The target was cytokinin riboside 5'-monophosphate phosphoribohydrolase from Naumannella.

Target sequence: MSNAAGQVRRAGSITVFAGAAAGIDDRWAKTAYELGRLIAQGPGTLVFGAGGTGLMGAVSDGALDHGGHVVGVIPESMIEKEWARPDLTELIVTDGMHERKKIMASRADGFICLPGGAGTLEELVEIWSWVNLGFLDSRIVLLDDNGFWQPLLELVQHFERSEFLGEQTRRQLLVAEDPAEALVMALG

Starting nanobody (VHH) sequence, numbered sequentially along the chain: QVQLVETGGGSVQAGDSLTLSCAASERSLRELTMGWYRQVPGKEREPVAALRSADGRTNYADSVEGRFTISRDNAKNTMYLRMSSLKPEDTAVYYCAALFRVSGGRARSYWGQGTQVTVSS

Predicted starting complex, target first:
Amino acid sequence: MSNAAGQVRRAGSITVFAGAAAGIDDRWAKTAYELGRLIAQGPGTLVFGAGGTGLMGAVSDGALDHGGHVVGVIPESMIEKEWARPDLTELIVTDGMHERKKIMASRADGFICLPGGAGTLEELVEIWSWVNLGFLDSRIVLLDDNGFWQPLLELVQHFERSEFLGEQTRRQLLVAEDPAEALVMALG
Amino acid sequence: QVQLVETGGGSVQAGDSLTLSCAASERSLRELTMGWYRQVPGKEREPVAALRSADGRTNYADSVEGRFTISRDNAKNTMYLRMSSLKPEDTAVYYCAALFRVSGGRARSYWGQGTQVTVSS
Repeated sequence: MSNAAGQVRRAGSITVFAGAAAGIDDRWAKTAYELGRLIAQGPGTLVFGAGGTGLMGAVSDGALDHGGHVVGVIPESMIEKEWARPDLTELIVTDGMHERKKIMASRADGFICLPGGAGTLEELVEIWSWVNLGFLDSRIVLLDDNGFWQPLLELVQHFERSEFLGEQTRRQLLVAEDPAEALVMALG
Repeated sequence: QVQLVETGGGSVQAGDSLTLSCAASERSLRELTMGWYRQVPGKEREPVAALRSADGRTNYADSVEGRFTISRDNAKNTMYLRMSSLKPEDTAVYYCAALFRVSGGRARSYWGQGTQVTVSS
């Protein structure tokens, strides 16, 4: 049903990149959980790497607990290593990492990046490169929870000052400080 | 459809060993992984051990690594969790779970009913 203002709410899908560990700051897991809840209650669909640990576990918990449609995407070779959740709404099993990323990207109306390590950074940078090259036209939001992503933003400015990327490319990385802001930015 | 049946739970003392079994009733689907999860009342279910069906690779939670061993008997279509050096904190309901490949590159999960393991100090 449309709301009283005549708005039609569109279902949507947010792809989230997140660490398999929780990290050292308790707030990161809480922020991840809240993001999952907001995705479930707003656009409705969370797409992620299927893992049940760390921030991946927290964001998927938040979405599942609040009735979201939660889609995991994982290569068969990684199912046990990444603790693929057996309680997801949908689990897509791929032949490799490239197919995983392709599916995660093709399903996204927007991307939100939570704290994480090298794997999370790799996913972020690949999507950013695809947007820069025109392969995707999606919003990419860094959820800069308590400044976690500031070192990356400093590195990006260094690339810009060194003339290895332009201001337009730098601006493709949107920055939010809380999960509600991140979701609004990702949906555009 | 797949049904998973756990057996082997019970009460033991700290330091004892116990082996859980999980038999799968259906053989028509391609099994991707089987694993064990546990749940303490009032807490979220947590992973314990997993086994990838194609090649037998295993993964263990940090809290059980070195003490628990997951294995599979393909002829009996049964998975085992051998638990040694049990501690009171291992007390939980243990569930086996399996992921099976279905059409369209998708997987479906199945769960057993759970079996109680109680470890007294």

Nothing was measured experimentally; all structures and effects on binding were computational predictions.

The first candidate carried G105→S in CDR3 of the binder. Of the two, the starting design and this variant, the better predicted binder was the starting design, which remained the parent. G105 had formed a backbone-to-backbone hydrogen bond with target V93. The variant could not be placed reliably on the target, so its contacts offered no explanation.

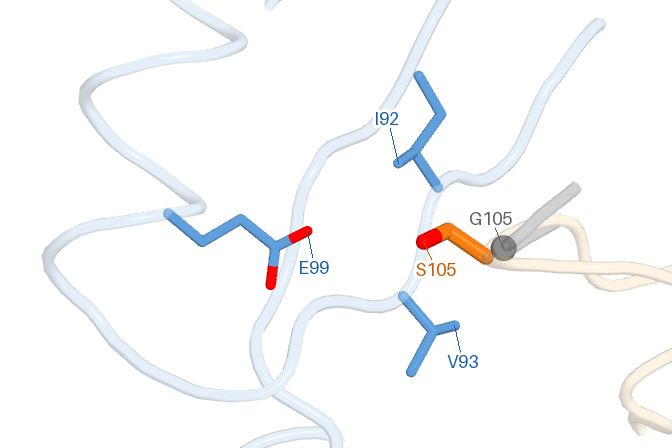
G105→S near target I92, V93 and E99, with the old side chain in gray, the new one in orange and target residues in blue. Each close-up shows one of several predicted models, with close polar atoms joined by dashes; only those that persist from model to model count as bonds in the text.

The R106→P variant, also in CDR3, was predicted to engage the target far less strongly than the parent did. R106 had rested against target E90 and formed a salt bridge with it. No dependable pose emerged for the variant, but proline removed the positive charge and may also have forced the loop into an unsuitable shape.

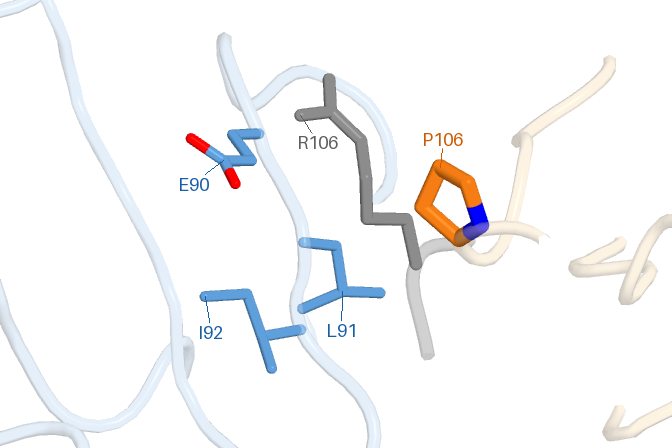
R106→P near target E90, L91 and I92.

As a result of N59→A in CDR2, predicted affinity decreased. N59 had hydrogen-bonded to the backbone of target E80 and K81 while lying against E80 and W83. The variant's binding mode was uncertain, although a methyl side chain cannot make those hydrogen bonds, which plausibly accounted for the loss.

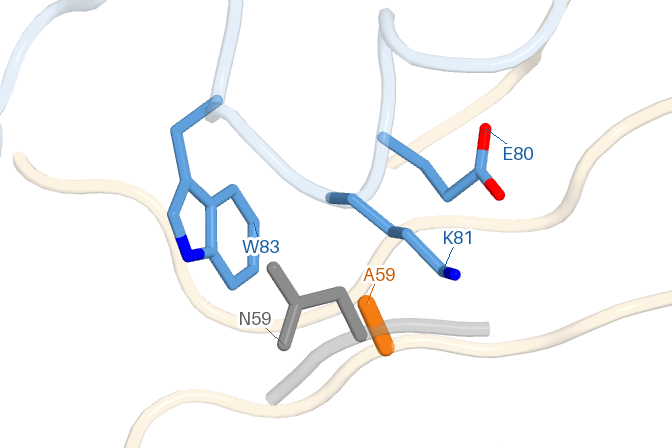
N59→A with target E80, K81 and W83.

Between the parent and the candidate carrying R30→K in CDR1, neither was the better predicted binder. R30 had formed a salt bridge with target E76, whereas lysine only grazed that residue. Binder N59 also lost its hydrogen bond to target K81. The salt bridge thus appeared dispensable, at least with a flexible, positive side chain in place. The parent kept arginine.

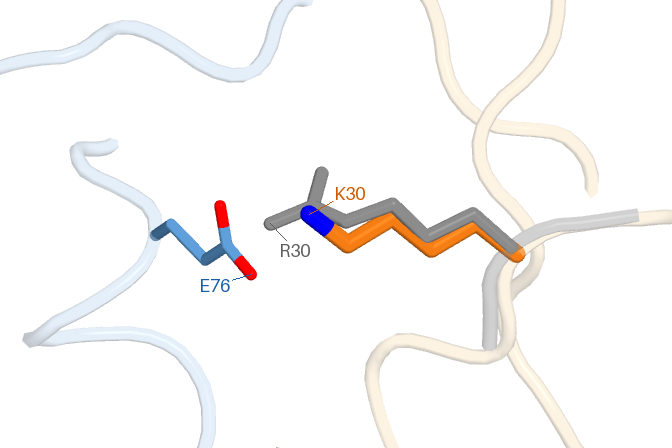
R30→K beside target E76.

The A107→G variant in CDR3 engaged the target more strongly in the prediction than the parent did, and became the new parent. Glycine gave up alanine's packing against target L91 but kept the backbone hydrogen bond to it, while binder L99 exchanged contact with target P86 for I79. Removing the methyl group may have let the loop settle more comfortably around its backbone pairing.

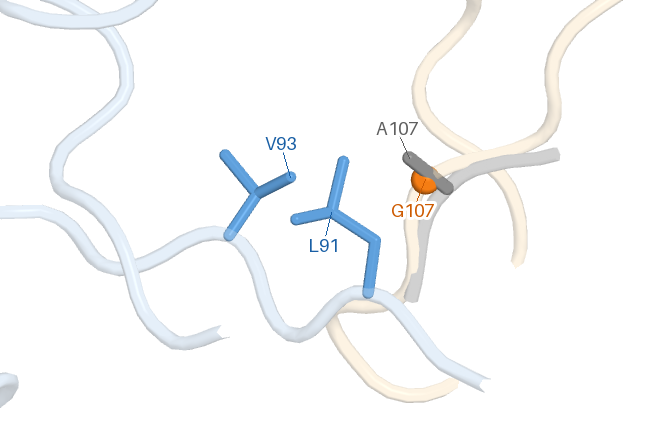
A107→G with target L91 and V93.

When G105→S was introduced into this new parent, computed affinity decreased. Serine preserved the backbone hydrogen bond with target V93. Elsewhere, binder L99 lost its contact with target I79, and binder R52 gained a salt bridge with target E80. A small polar side chain may have disturbed the loop without adding packing of its own, though the local contacts showed no clear cause.

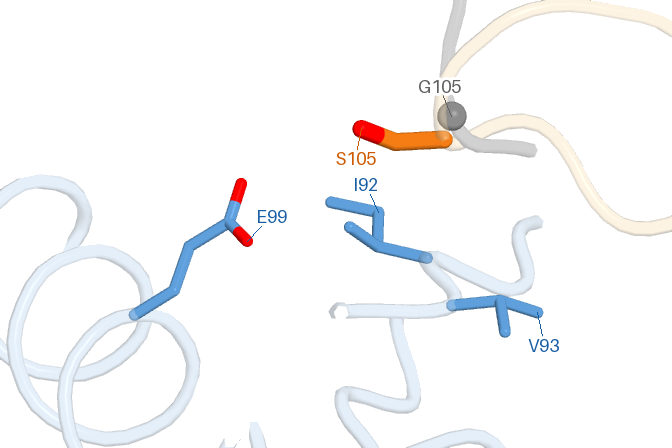
G105→S alongside target I92, V93 and E99.

Of the parent and the A50→L candidate, mutated in CDR2, the parent was predicted to bind better. Leucine lay against target E80 and W83, just as alanine had, and binder R52 gained a salt bridge with E80. These contacts did not explain the decline; the space beside the target tryptophan may simply have suited a small residue.

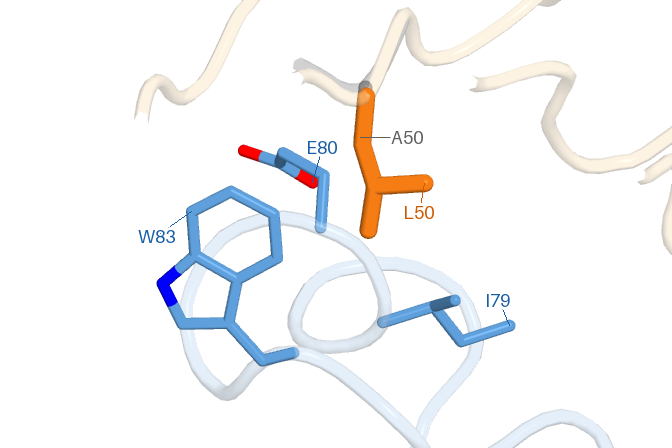
A50→L near target I79, E80 and W83.

The R30→W variant was modelled as engaging the target far less strongly than the parent did. The salt bridge with target E76 disappeared, and tryptophan found no lasting contact in its place. Binder L32 also lost target V93, and binder L99 moved from target I79 back to P86. Since lysine had been tolerated without the bridge, the likelier causes were aromatic bulk or the loss of positive charge.

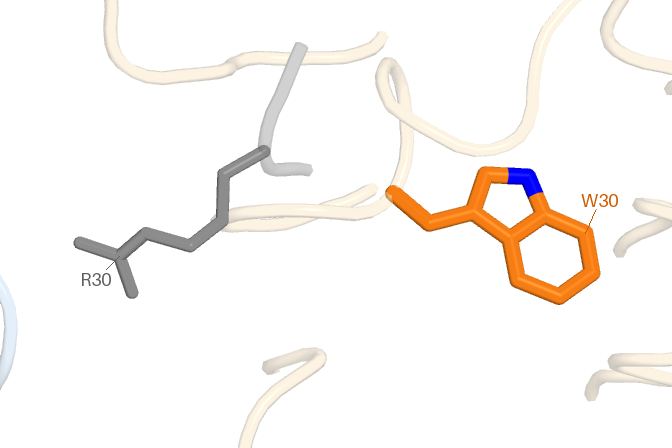
R30→W, with the old binder laid onto the new pose and no target residue close enough to be drawn.

With T33→A in CDR1, predicted affinity fell. Threonine had packed against target I79 and E80, but alanine made only marginal contact with I79. The shorter side chain probably left this helical patch poorly covered, and a salt bridge gained between binder R52 and target E80 did not make up the difference.

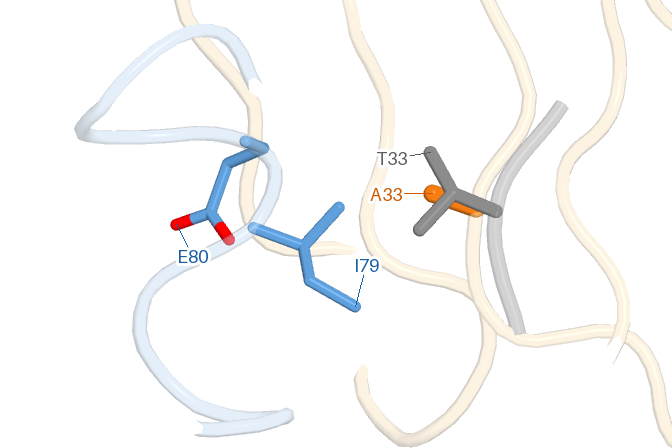
T33→A beside target I79 and E80.

Of the parent and the S109→G variant in CDR3, the variant was by far the better predicted binder, and it was carried forward. Serine had packed against target P86 and hydrogen-bonded to its backbone, whereas glycine scarcely reached it. The gains lay in CDR2, where binder R52 contacted target I79 and formed a salt bridge with E80, and binder R57 packed against E80. Glycine may have allowed the binder to seat better as a whole. The salt bridge alone was an unlikely explanation, having also appeared in weaker candidates.

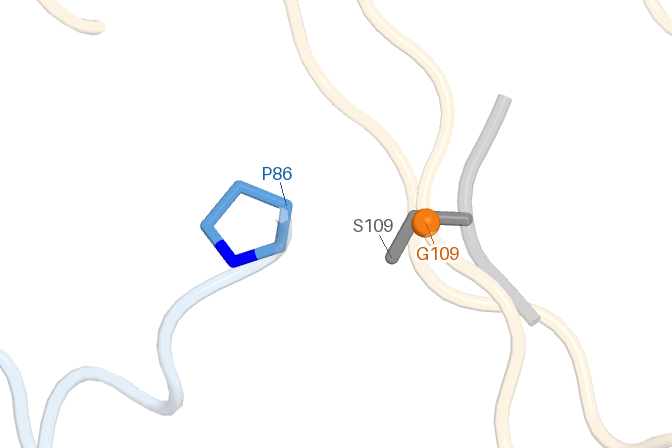
S109→G beside target P86.

The L32→F candidate in CDR1 was expected to engage the target less strongly than the parent did. Leucine had sat among target E76, I79 and V93, but phenylalanine held no stable contact, and the salt bridge from binder R30 to E76 was lost. Although both side chains are hydrophobic, the rigid ring apparently fitted this site less well than the branched chain.

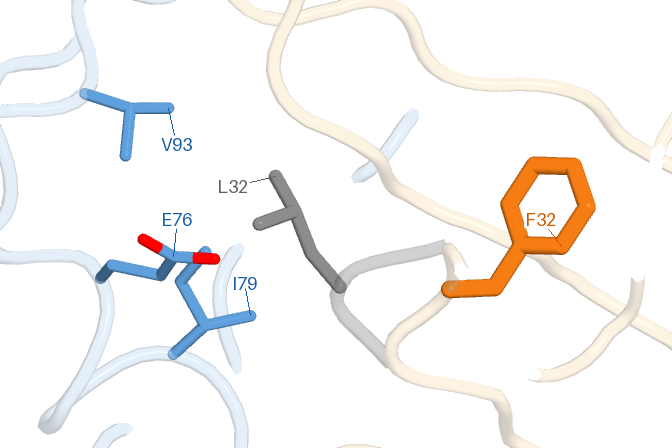
L32→F with target E76, I79 and V93.

As a result of L99→F in CDR3, predicted affinity increased, and this candidate became the parent. Leucine had contacted target I79, A84, P86 and L91; phenylalanine kept I79, A84 and P86 and traded L91 for R85. Binder T33 and R57 gained packing against target E80 and K81, respectively, while some contacts lapsed, including that of binder Y37 with P86. The broad ring probably covered the target's A84–P86 loop more fully.

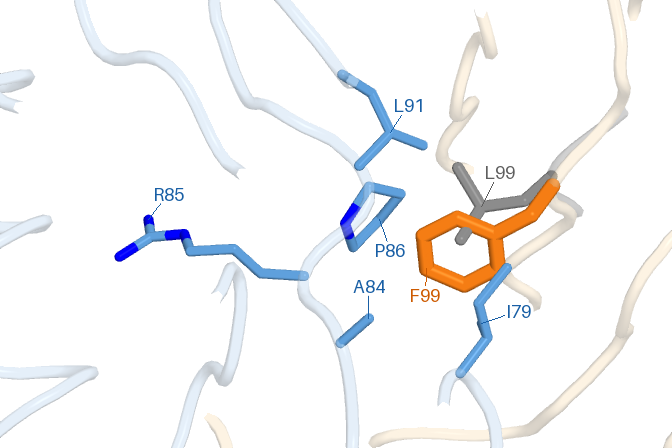
L99→F among target I79, A84, R85, P86 and L91.

Neither the parent nor the candidate with Y110→F in CDR3 emerged as the better predicted binder. Both aromatic residues only brushed target P86, suggesting that the tyrosine hydroxyl contributed little at the edge of the interface. The mutation was not retained.

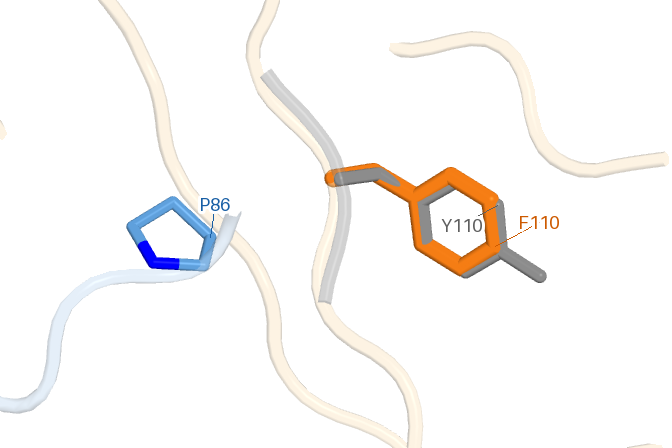
Y110→F near target P86.

The T33→N variant was predicted to engage the target far less strongly than the parent did. Asparagine still touched target I79 but no longer E80, and the binder shifted on the target. Binder R30 lost its salt bridge with target E76, and binder L32 came away from E76 and I79. Together with the alanine result, this suggested that threonine's compact, branched shape helped to position CDR1.

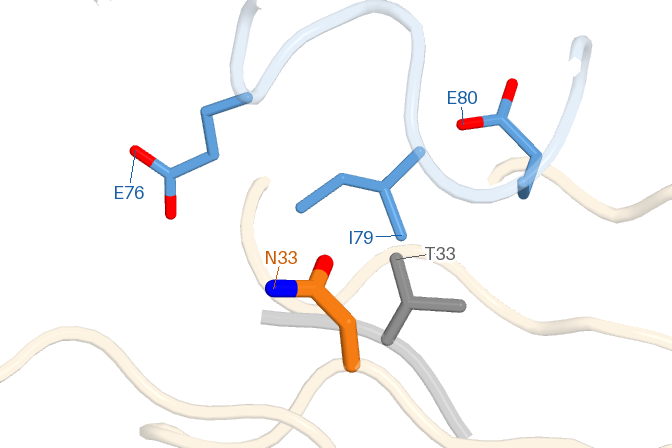
T33→N with target E76, I79 and E80.

After R57→K in CDR2, computed affinity held, and the parent was unchanged. Arginine had formed a salt bridge with target E80 while lying against the like-charged K81; lysine had only slight contact with E80. Binder R52 gained a salt bridge with E80 and a hydrogen bond to the backbone of target S77. That compensation, perhaps with less repulsion from K81, may have balanced the loss.

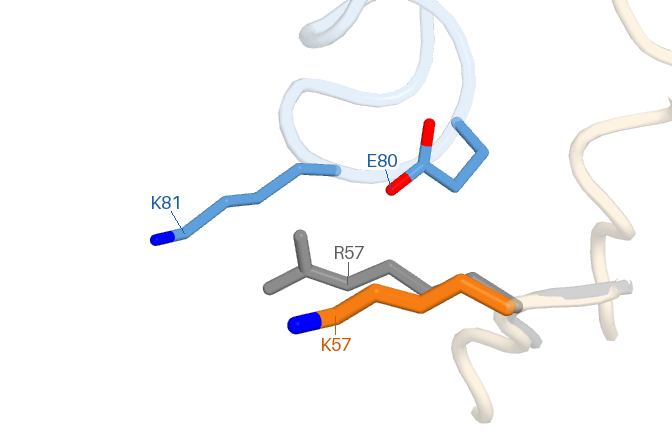
R57→K beside target E80 and K81.

Of the parent and the F99→G variant, the parent was much the better binder in the prediction. Glycine maintained none of the ring's contacts with target I79, A84, R85 and P86. Binder L32 also lost target V93, and binder T33 lost target E80. Unlike positions 107 and 109, this position appeared to need a substantial hydrophobic side chain.

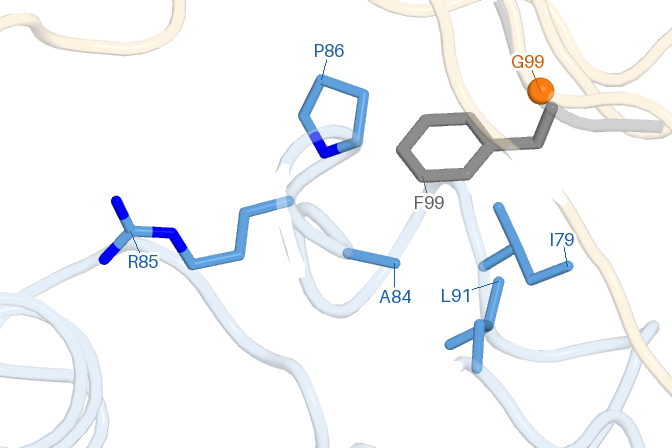
F99→G among target I79, A84, R85, P86 and L91.

The G107→E candidate engaged the target far more weakly than the parent did, according to the prediction. Glutamate lay against target V93, but the backbone hydrogen bonds from binder position 107 to target L91 and from binder G105 to V93 were gone. Binder L32 and R101 also lost their packing against V93. A long, charged side chain on this hydrophobic patch probably pried CDR3 away from the target strand.

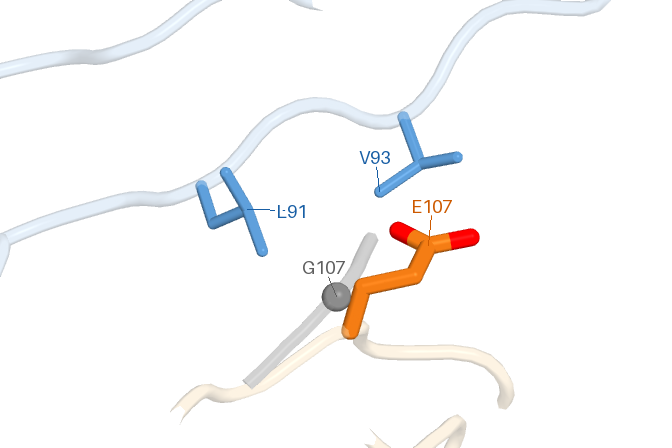
G107→E with target L91 and V93.

With G105→L, predicted affinity stayed about the same, and the parent was kept. Leucine preserved the backbone hydrogen bond with target V93 and added packing against I92. Position 105 therefore had room for a side chain. The hydrophobic contact may have offset a cost of replacing glycine that serine could not.

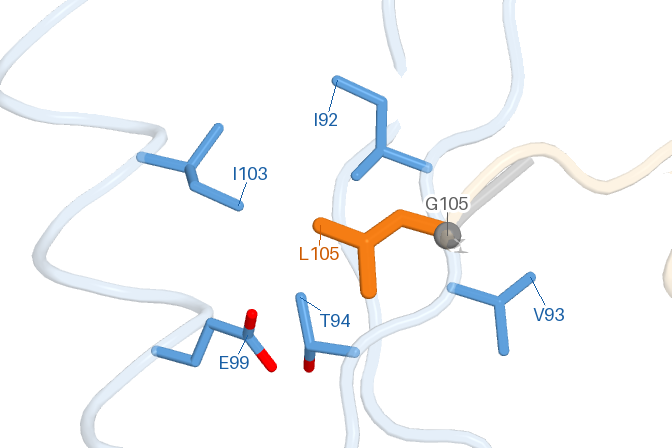
G105→L near target I92, V93, T94, E99 and I103.

The best design overall combined A107→G, S109→G and L99→F. It was predicted to bind far better than the starting design, and its interface was modelled with confidence.

Final sequence: QVQLVETGGGSVQAGDSLTLSCAASERSLRELTMGWYRQVPGKEREPVAALRSADGRTNYADSVEGRFTISRDNAKNTMYLRMSSLKPEDTAVYYCAAFFRVSGGRGRGYWGQGTQVTVSS

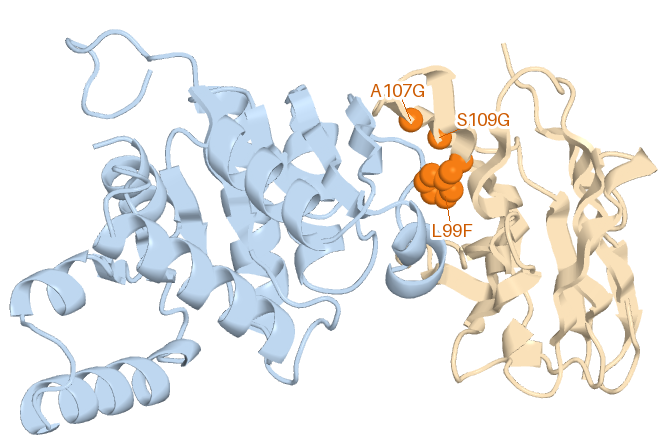
The whole final complex, with the target in pale blue, the binder in pale orange and the side chains that differ from the start as orange spheres.

Overall, the predictions favored a binder that covered target I79 and the A84–P86 loop with a large hydrophobic residue at position 99, where phenylalanine surpassed leucine. They also favored backbone pairing of binder positions 105 and 107 with the target's L91–V93 strand. Glycine was the best residue tried at 107 and 109, even though it made fewer direct contacts than the original residues, and 105 accepted glycine or leucine. Arginine was preferred to proline at 106.

Along the target's E76–K81 stretch and neighboring W83, the favored binder residues were a branched aliphatic L32, a compact T33, a small A50 and an N59 able to hydrogen-bond to the target backbone. Either arginine or lysine served at binder positions 30 and 57, near the target's glutamates, and either tyrosine or phenylalanine at 110. The predictions argued most strongly against tryptophan at 30, asparagine at 33, glycine at 99, proline at 106 and glutamate at 107. They also disfavored added bulk at 32 or 50, alanine at 33 or 59, and serine at 105.